# Fitting a minibinder to a bacterial antitoxin domain

The starting design is a 73-residue minibinder with a leading loop and two helices. Its target is an antitoxin Xre/MbcA/ParS-like toxin-binding domain-containing protein from Pseudomonadota, possibly just one domain of it. All structures and binding effects here are computed and would need testing in the lab.

Target sequence: MLPKMLKEAAMLIQARKAVLANGDWLTSAEVAQLAGLSTRNPSAQPNKWKRQGQIFTIHHGGVDYFPGYGLDRETGFRPVKTLARVIDAFAGHKDGWGMAYWFHSVNSFLGGNRPQDLLATTPERVIEAALDEVQEVVHG

Starting design: NGYVDWENASPRERRKYMLHEQLEVLEVLIEPLMAQLKQAEASGASPSVIERLERAFKSDFRAYKSILAQLAQ

Predicted complex (target, then binder):
Amino acid sequence: MLPKMLKEAAMLIQARKAVLANGDWLTSAEVAQLAGLSTRNPSAQPNKWKRQGQIFTIHHGGVDYFPGYGLDRETGFRPVKTLARVIDAFAGHKDGWGMAYWFHSVNSFLGGNRPQDLLATTPERVIEAALDEVQEVVHG
Amino acid sequence: NGYVDWENASPRERRKYMLHEQLEVLEVLIEPLMAQLKQAEASGASPSVIERLERAFKSDFRAYKSILAQLAQ
């Protein structure tokens, strides 16, 4: 009777679960612990990074989560420097969940790789893929 | 604690948080309905039981998609 709607619902719900399972999602307190922040309110610094556009969050279960793939172990788990450029490219186009879906999904511009897997190693290609994603005009 | 930075969230961010919370509630309602429909079909449940489950699923899933559309704005 409803096989098309049931398939669509399953795909949408499973995609959401897949993003949650595959981003190494961290609370602001966990980010602060990982980065060795020792302020009076350690969660304040990751929240400031988000407000400044250096990293994004997803909202789930009443909590804002930071993507583990967006933190650079070589700088002591501060945001990957080029992530701000990706976020800026998506400004007005995707919110945090929209970016999380994009980072999780295999991407033809990236040869079938997921942007989250390339952010640390080939960030310029990830930026190019983000710019390509927001381009909607086909020029003849 | 302090997981959601409401004090610094813009009105647009607060609306998106609320929409995501609603999406989560609908997901909790929809998944059992999908499982119940699968079980009802497999067990040969009466047409009236299947129709009631279908109606509930359609209503909840339409609301779910409406929220997704609002999040895309």
């Amino acid at each position: 009777m409803l096989p098309k709607m049931l398939k669509e619902a399953a795909m949408l719900i499973q995609a959401r679960k897949a993003v949650l399972a595959n981003g190494d999602w961290l609370t602001s307190a966990e980010v602060a612990q990982l980065a060795g922040l020792s302020t009076r309110n350690p969660s304040a610094q990751p929240n400031k990074w988000k407000r400044q556009g250096q990293i994004f969050t997803i909202h789930h279960g009443g909590v804002d989560y930071f993507p583990g793939y967006g933190l650079d172990r070589e700088t002591g788990f501060r945001p990957v420097k080029t992530l701000a450029r990706v976020i800026d490219a998506f400004a007005g186009h995707k919110d945090g969940w929209g970016m999380a879906y994009w980072f999780h999904s295999v991407n033809s511009f990236l040869g079938g790789n997921r942007p989250q897997d390339l952010l640390a190693t080939t960030p310029e290609r990830v930026i190019e893929a983000a710019l390509d994603e927001v381009q909607e005009v086909v020029h003849g | 604690n302090g997981y959601v930075d409401w004090e610094n969230a813009s009105p647009r961010e607060r609306r998106k948080y609320m929409l995501h919370e609603q999406l989560e509630v609908l997901e909790v309602l929809i998944e059992p309905l999908m499982a119940q429909l699968k079980q009802a079909e497999a067990s040969g449940a009466s047409p009236s039981v299947i129709e009631r489950l279908e109606r509930a699923f359609k209503s909840d899933f339409r609301a779910y998609k409406s929220i997704l559309a609002q999040l895309a704005q």

Both binder helices rest on the target's N-terminal helix, with Met34, Phe57 and Phe61 covering a mostly nonpolar strip from target Leu2 to Leu12. The binder's first helix also makes polar contacts with target Arg16, Lys17, His59 and His60, while its loop reaches target Arg51 and Val63. Each new design adds two mutations to the best so far, the working design.

## The leading loop and the two helices

For tyrosine 3 to serine with glutamate 24 to valine, the model predicts essentially unaltered binding. Ser3 grazes the target, where tyrosine had no steady contact. Val24 gives up glutamate's hydrogen bonds to target His60 and the Gly61 backbone, which suggests they are dispensable, unless other changes compensate.

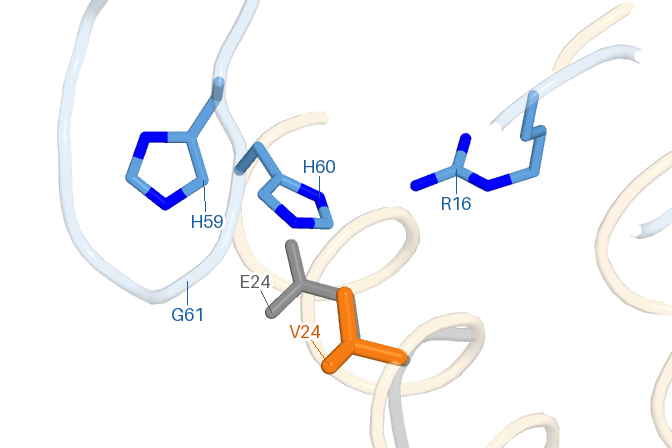
Glutamate 24 to valine beside target Arg16, His60 and Gly61, with the old side chain gray, the new one orange and target residues blue. Throughout, dashed lines are the polar contacts of just the one model drawn; the text goes by what most predictions agree on, which may be fewer bonds.

The variant with glutamate 54 to phenylalanine and phenylalanine 57 to methionine is likely to bind far less avidly than the working design. Phe54 spreads onto target Met1 and Met5, but Met57 loses the ring's contacts with target Leu2 and Ala9. A flexible chain may cover this strip less well than a broad ring, though either mutation could be responsible.

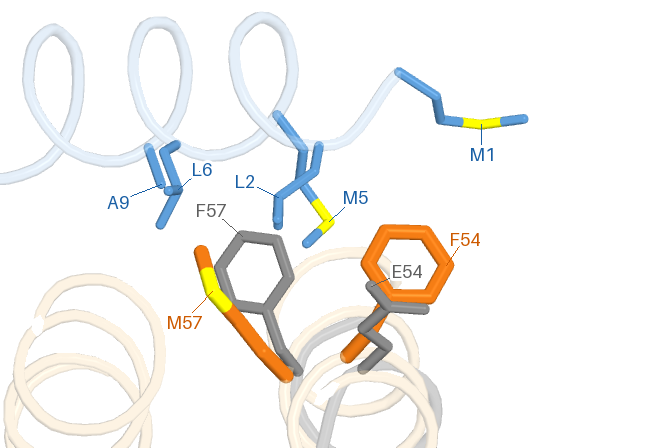
Glutamate 54 to phenylalanine and phenylalanine 57 to methionine near target Leu2, Met5, Leu6 and Ala9.

Tyrosine 3 to asparagine with glutamate 21 to aspartate is predicted to stabilize the complex. Asn3 has no steady contact here. The shorter Asp21 keeps the hydrogen bond to target His59, but loses packing there and a bond to the target's Gly62 backbone. The contacts don't explain the gain. Both mutations enter the working design.

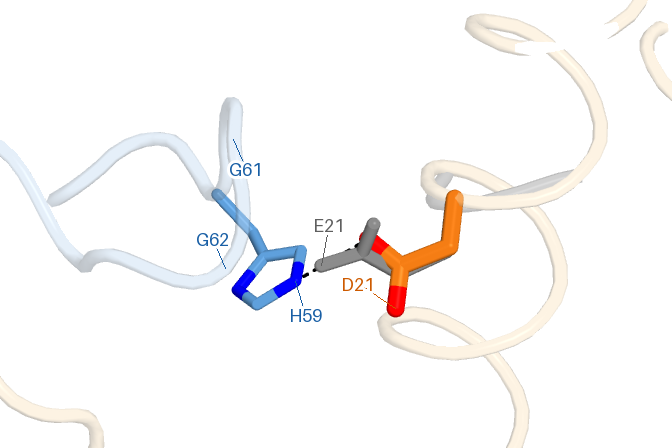
Glutamate 21 to aspartate beside target His59 and Gly62.

With methionine 18 to alanine and glutamate 41 to arginine, modelled binding stays about level. Position 18 has no steady contact either way, and Arg41 only brushes target Leu2 and Leu6. Both seem peripheral, and the working design stands.

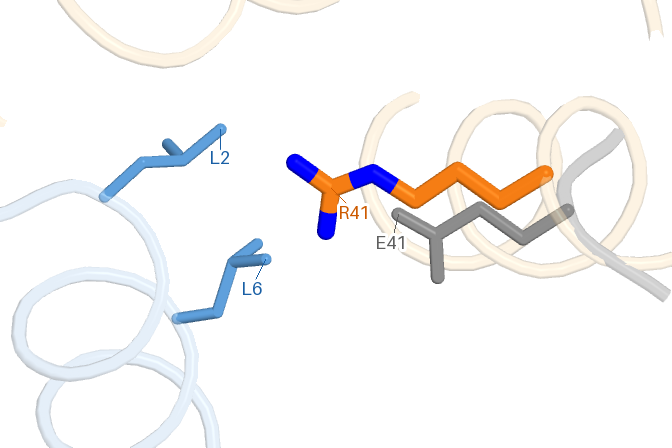
Glutamate 41 to arginine near target Leu2 and Leu6.

## Around target Arg16 and His60

A design carrying leucine 23 to aspartate and glutamate 24 to aspartate is expected to bind far more weakly. Leu23 had packed on target Arg16, and in the working design Glu24 forms a salt bridge with it. Asp23 now bonds to that arginine through the backbone, while Asp24 loses both the bridge and target His60. The binder shifts, breaking contacts with target Lys50, Arg51 and Asp95. Adjacent short, charged side chains may be a poor substitute for that packing.

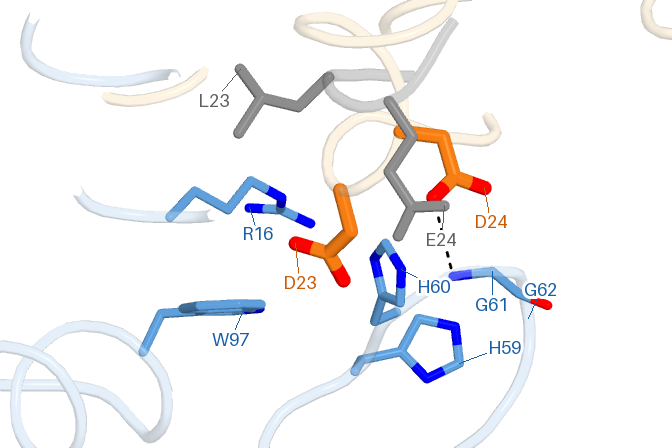
Leucine 23 and glutamate 24, each changed to aspartate, near target Arg16, His59 and His60.

Glycine 2 to methionine with glutamate 24 to arginine destabilizes the computed complex. Met2 trades a backbone hydrogen bond with target Asp64 for one with target Ser43. Arg24 still packs on target His60, but loses glutamate's polar contacts and puts a positive charge near target Arg16, a plausible penalty.

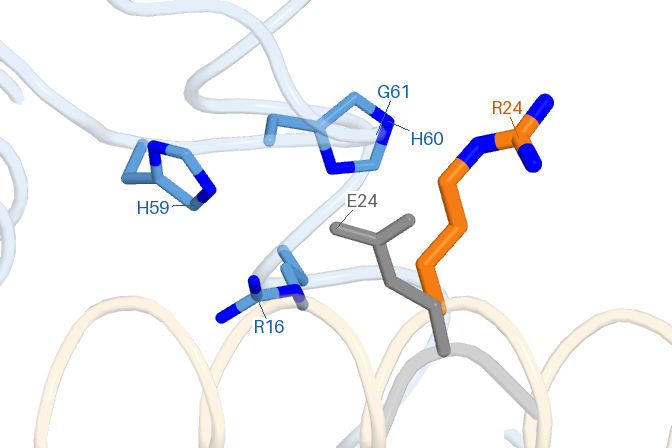
Glutamate 24 to arginine beside target Arg16 and His60.

Model output for glutamate 24 to aspartate with phenylalanine 61 to valine shows impaired binding. This time Asp24 keeps the salt bridge and hydrogen bonds, losing only its packing on target His60. Val61 touches target Met5 but no longer Glu8, Ala9 or Leu12. Lost packing at either site could account for the decline.

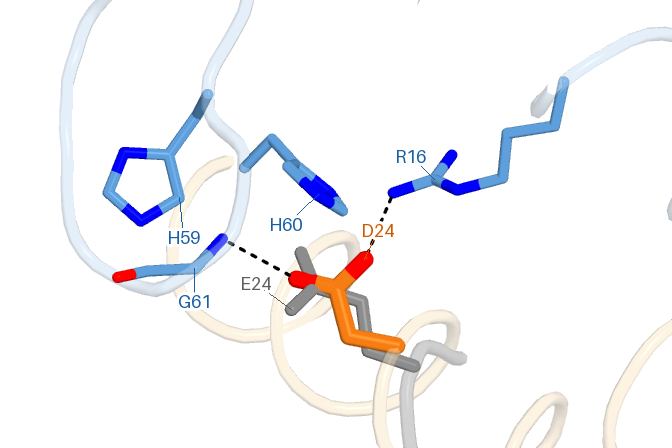
Glutamate 24 to aspartate beside target Arg16, His60 and Gly61.

The variant with aspartate 21 to isoleucine and phenylalanine 61 to proline is likely to bind much less avidly. The model cannot place it reliably, so its contacts are unknown. Isoleucine cannot make aspartate's hydrogen bond to target His59, and proline both removes the ring and tends to disrupt a helix.

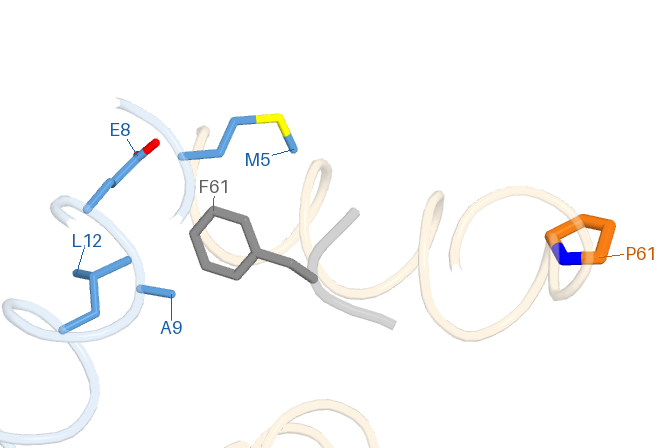
Phenylalanine 61 to proline, laid onto the earlier design's pose, near target Met5, Glu8, Ala9 and Leu12.

## Near target Trp97, Met5 and Lys50

Histidine 20 to glutamine with valine 49 to glutamate makes the predicted complex more stable. Gln20 keeps histidine's packing on target Trp97 and adds target His59, while position 49 has no steady contact before or after. A flexible, neutral amide may fit well between these rings, although its effect is not isolated. Both mutations are carried forward.

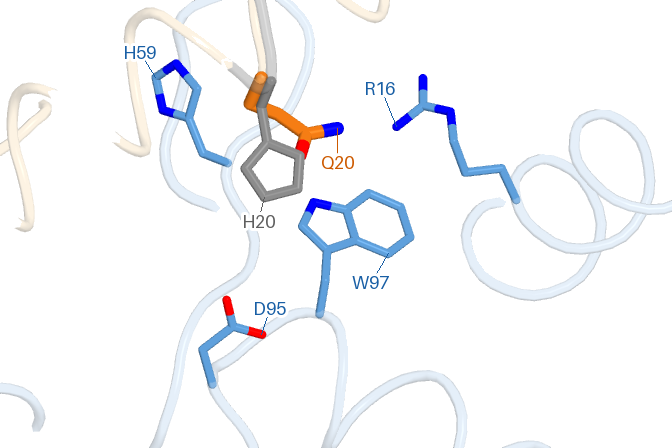
Histidine 20 to glutamine near target His59 and Trp97.

For glutamine 20 to lysine with glutamate 31 to aspartate, the model predicts severely impaired binding. Lys20 keeps the packing and forms a salt bridge with target Asp95, but binder Lys16 loses its own bridge there, so the charge pair merely changes hands. Asp31 still pairs with target Lys17 but no longer packs on target Ile13, which may add to the cost.

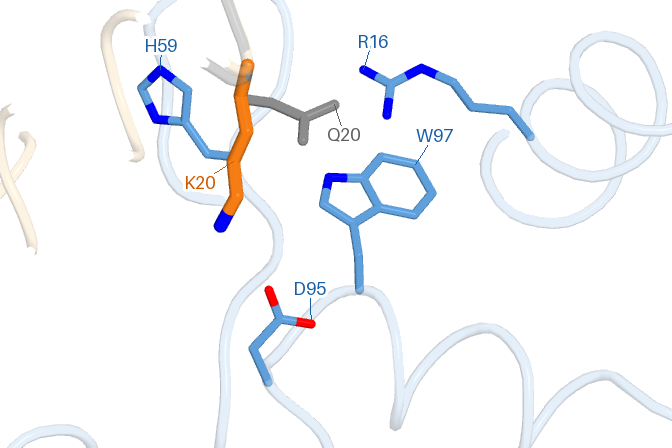
Glutamine 20 to lysine near target His59, Asp95 and Trp97.

Lysine 58 to methionine with isoleucine 67 to valine should, by the model, bind about as well as the working design. Met58 packs on target Leu2 and Met5 just as lysine did, suggesting that the chain matters more than the charge. Position 67 makes no steady contact.

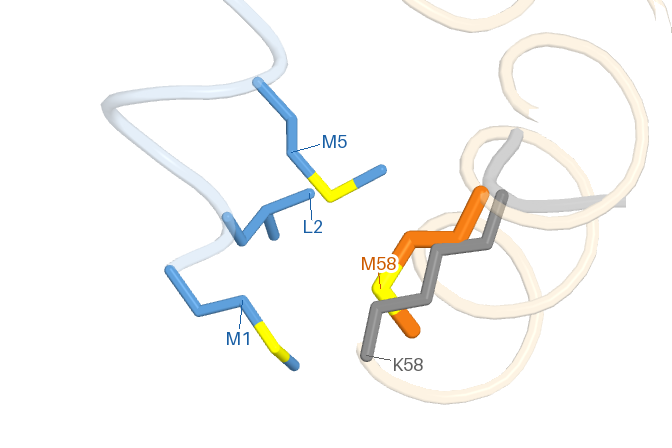
Lysine 58 to methionine beside target Leu2 and Met5.

Tyrosine 17 to arginine with lysine 58 to arginine leaves predicted stability about unchanged. Tyr17 had hydrogen-bonded to target Lys50 and Asp64. Arg17 forms a salt bridge with the aspartate but sits close to the like-charged lysine, and these effects may cancel. Arg58 keeps target Met5 and lets go of Leu2. Neither this pair nor the previous one is kept.

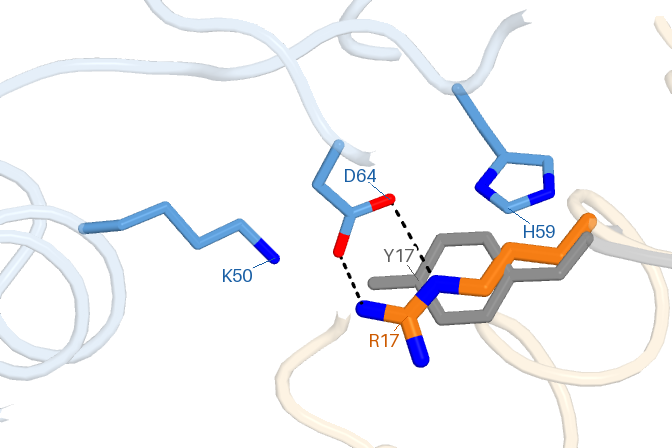
Tyrosine 17 to arginine among target Lys50, His59 and Asp64.

## Along the target's N-terminal helix

Modelled binding weakens with glutamate 54 to tryptophan and tyrosine 64 to isoleucine. Trp54 packs on target Pro3 instead of Leu2, and binder Phe57 loses that leucine too. Ile64 loses tyrosine's contact with target Leu12. There may be too much bulk at one site and too little reach at the other.

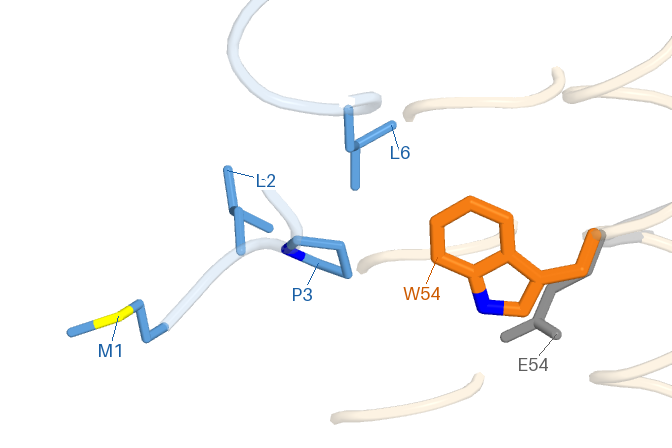
Glutamate 54 to tryptophan near target Leu2 and Pro3.

A design with glutamate 27 to phenylalanine and leucine 37 to tyrosine is expected to bind far less avidly. Phe27 packs on target Ile13 and Arg16 but cannot make glutamate's salt bridge to the arginine. Tyr37 packs on target Leu2 and Leu6, where leucine made only glancing contact. Meanwhile the binder's loop loses target Asn47, Arg51 and Val63, so the larger rings may disturb how the whole binder sits.

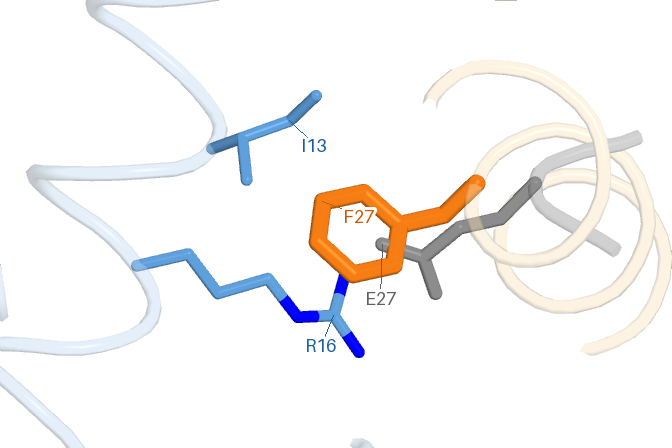
Glutamate 27 to phenylalanine near target Ile13 and Arg16, with the old binder laid onto the new pose.

Leucine 23 to methionine with tyrosine 64 to methionine is predicted to destabilize the complex. Met23 packs on target Arg16 as leucine did, but Met64 loses target Leu12. Both replacements of Tyr64 accompany a decline, hinting that its ring is useful.

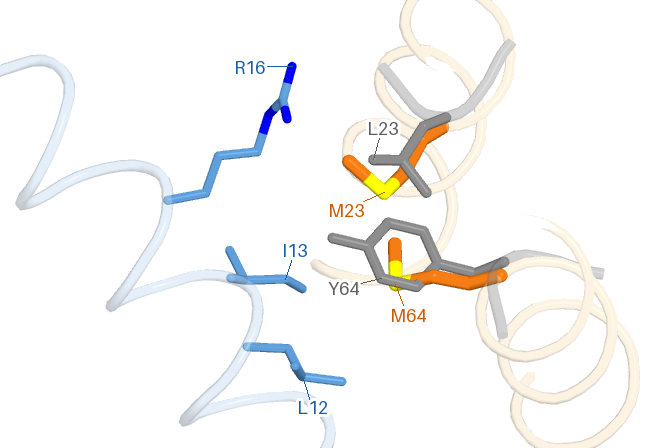
Leucine 23 and tyrosine 64, each changed to methionine, near target Leu12, Ile13 and Arg16.

## The target's histidines and the neighboring helix

Model output for alanine 9 to leucine with glutamate 24 to valine shows improved binding. Leu9 just grazes target Lys50. Val24 gives up glutamate's polar contacts but packs on target His60. Nearby, binder Gln20 leaves target His59 and gains hydrogen bonds to target Arg16 and Trp97, while binder Asp21 bonds to the target's Gly62 backbone. Valine made no clear difference in its earlier pairing, so the gain may depend on these new neighbors or on Leu9. Both mutations join the working design.

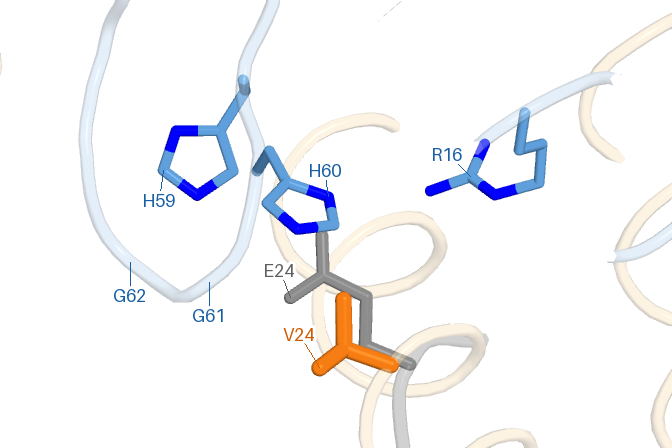
Glutamate 24 to valine near target Arg16, His60 and Gly62.

The variant with glutamate 27 to arginine and leucine 37 to valine is likely to bind much more weakly. Arg27 keeps target Ile13 but replaces the salt bridge to target Arg16 with a like charge, and binder Leu23 loses its packing there. Val37, like leucine, hardly meets the target. Both replacements of Glu27 point to the value of its charge, though each also changes Leu37.

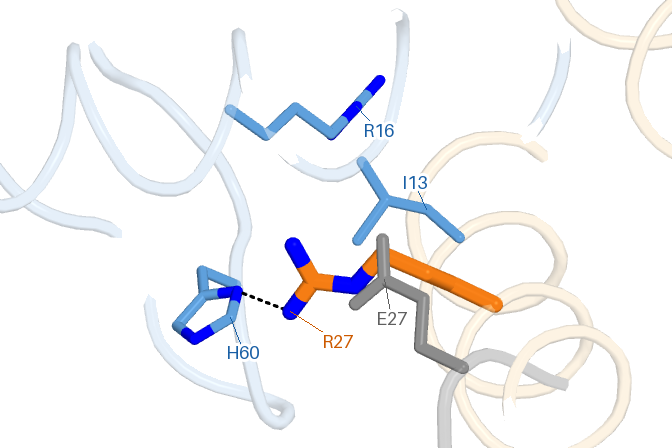
Glutamate 27 to arginine beside target Ile13 and Arg16.

Valine 4 to serine with phenylalanine 61 to leucine leaves the computed complex about as stable. Ser4 loses packing on target Val63. Leu61 packs on target Met5 and Ala9, giving up Glu8 and Leu12, while binder Tyr64 regains that leucine. Leucine may supply enough bulk where valine and proline did not. The working design stays.

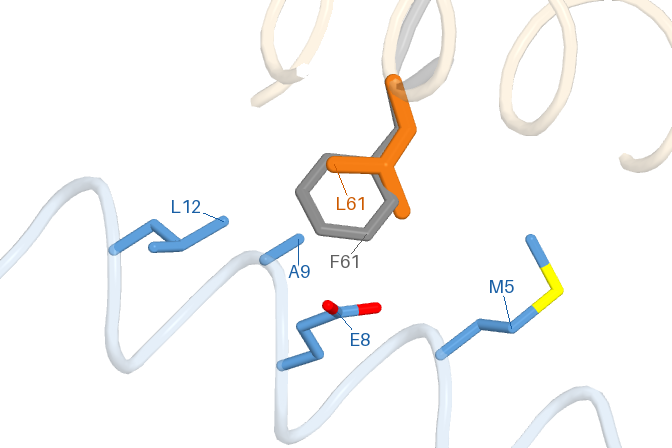
Phenylalanine 61 to leucine near target Met5, Glu8, Ala9 and Leu12.

For aspartate 21 to glutamate with glutamate 54 to serine, predicted binding is essentially unaltered, and neither is kept. Glu21 retains the hydrogen bond to target His59 and trades the Gly62 backbone bond for packing on that histidine. Ser54 only skims target Leu2, so glutamate's packing there seems to matter little.

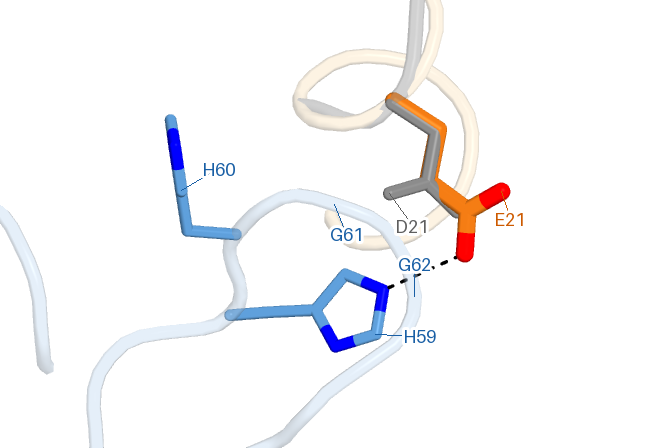
Aspartate 21 to glutamate beside target His59 and Gly62.

## What this target wants from a binder

The best design carries tyrosine 3 to asparagine, alanine 9 to leucine, histidine 20 to glutamine, glutamate 21 to aspartate, glutamate 24 to valine and valine 49 to glutamate. It is predicted to bind far better than the starting design, with a confidently modelled interface in which Asn3 now hydrogen-bonds to target Ser28 and the Asp64 backbone.

Final design: NGNVDWENLSPRERRKYMLQDQLVVLEVLIEPLMAQLKQAEASGASPSEIERLERAFKSDFRAYKSILAQLAQ

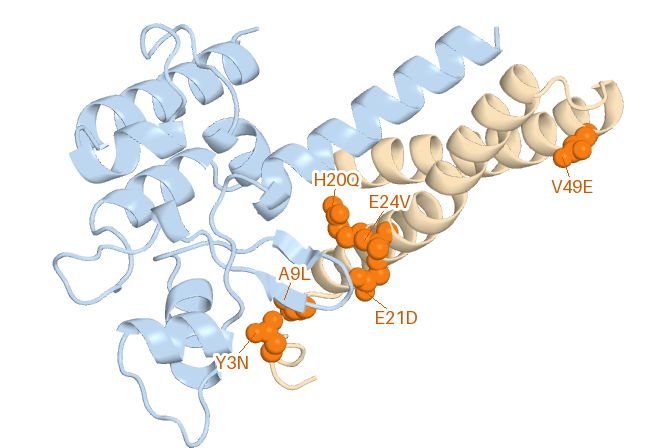
The final complex, with the target pale blue, the binder pale orange and side chains that differ from the start as orange spheres.

Because mutations came in pairs, single-position preferences remain inferences. Along the target's N-terminal helix, the predictions favor broad nonpolar coverage from binder Met34, Phe57, phenylalanine or leucine at 61, and Tyr64. They also favor glutamates at 27 and 31, long enough to pack on target Ile13 while pairing with Arg16 and Lys17.

Near the target's histidines and Trp97, the predictions favor a binder with neutral glutamine at 20, either acidic residue at 21, leucine at 23 and valine at 24. They disfavor positive charge at binder positions 20, 24 and 27, aspartate at 23 or 24, large aromatics at 27 or 54, and valine or proline at 61.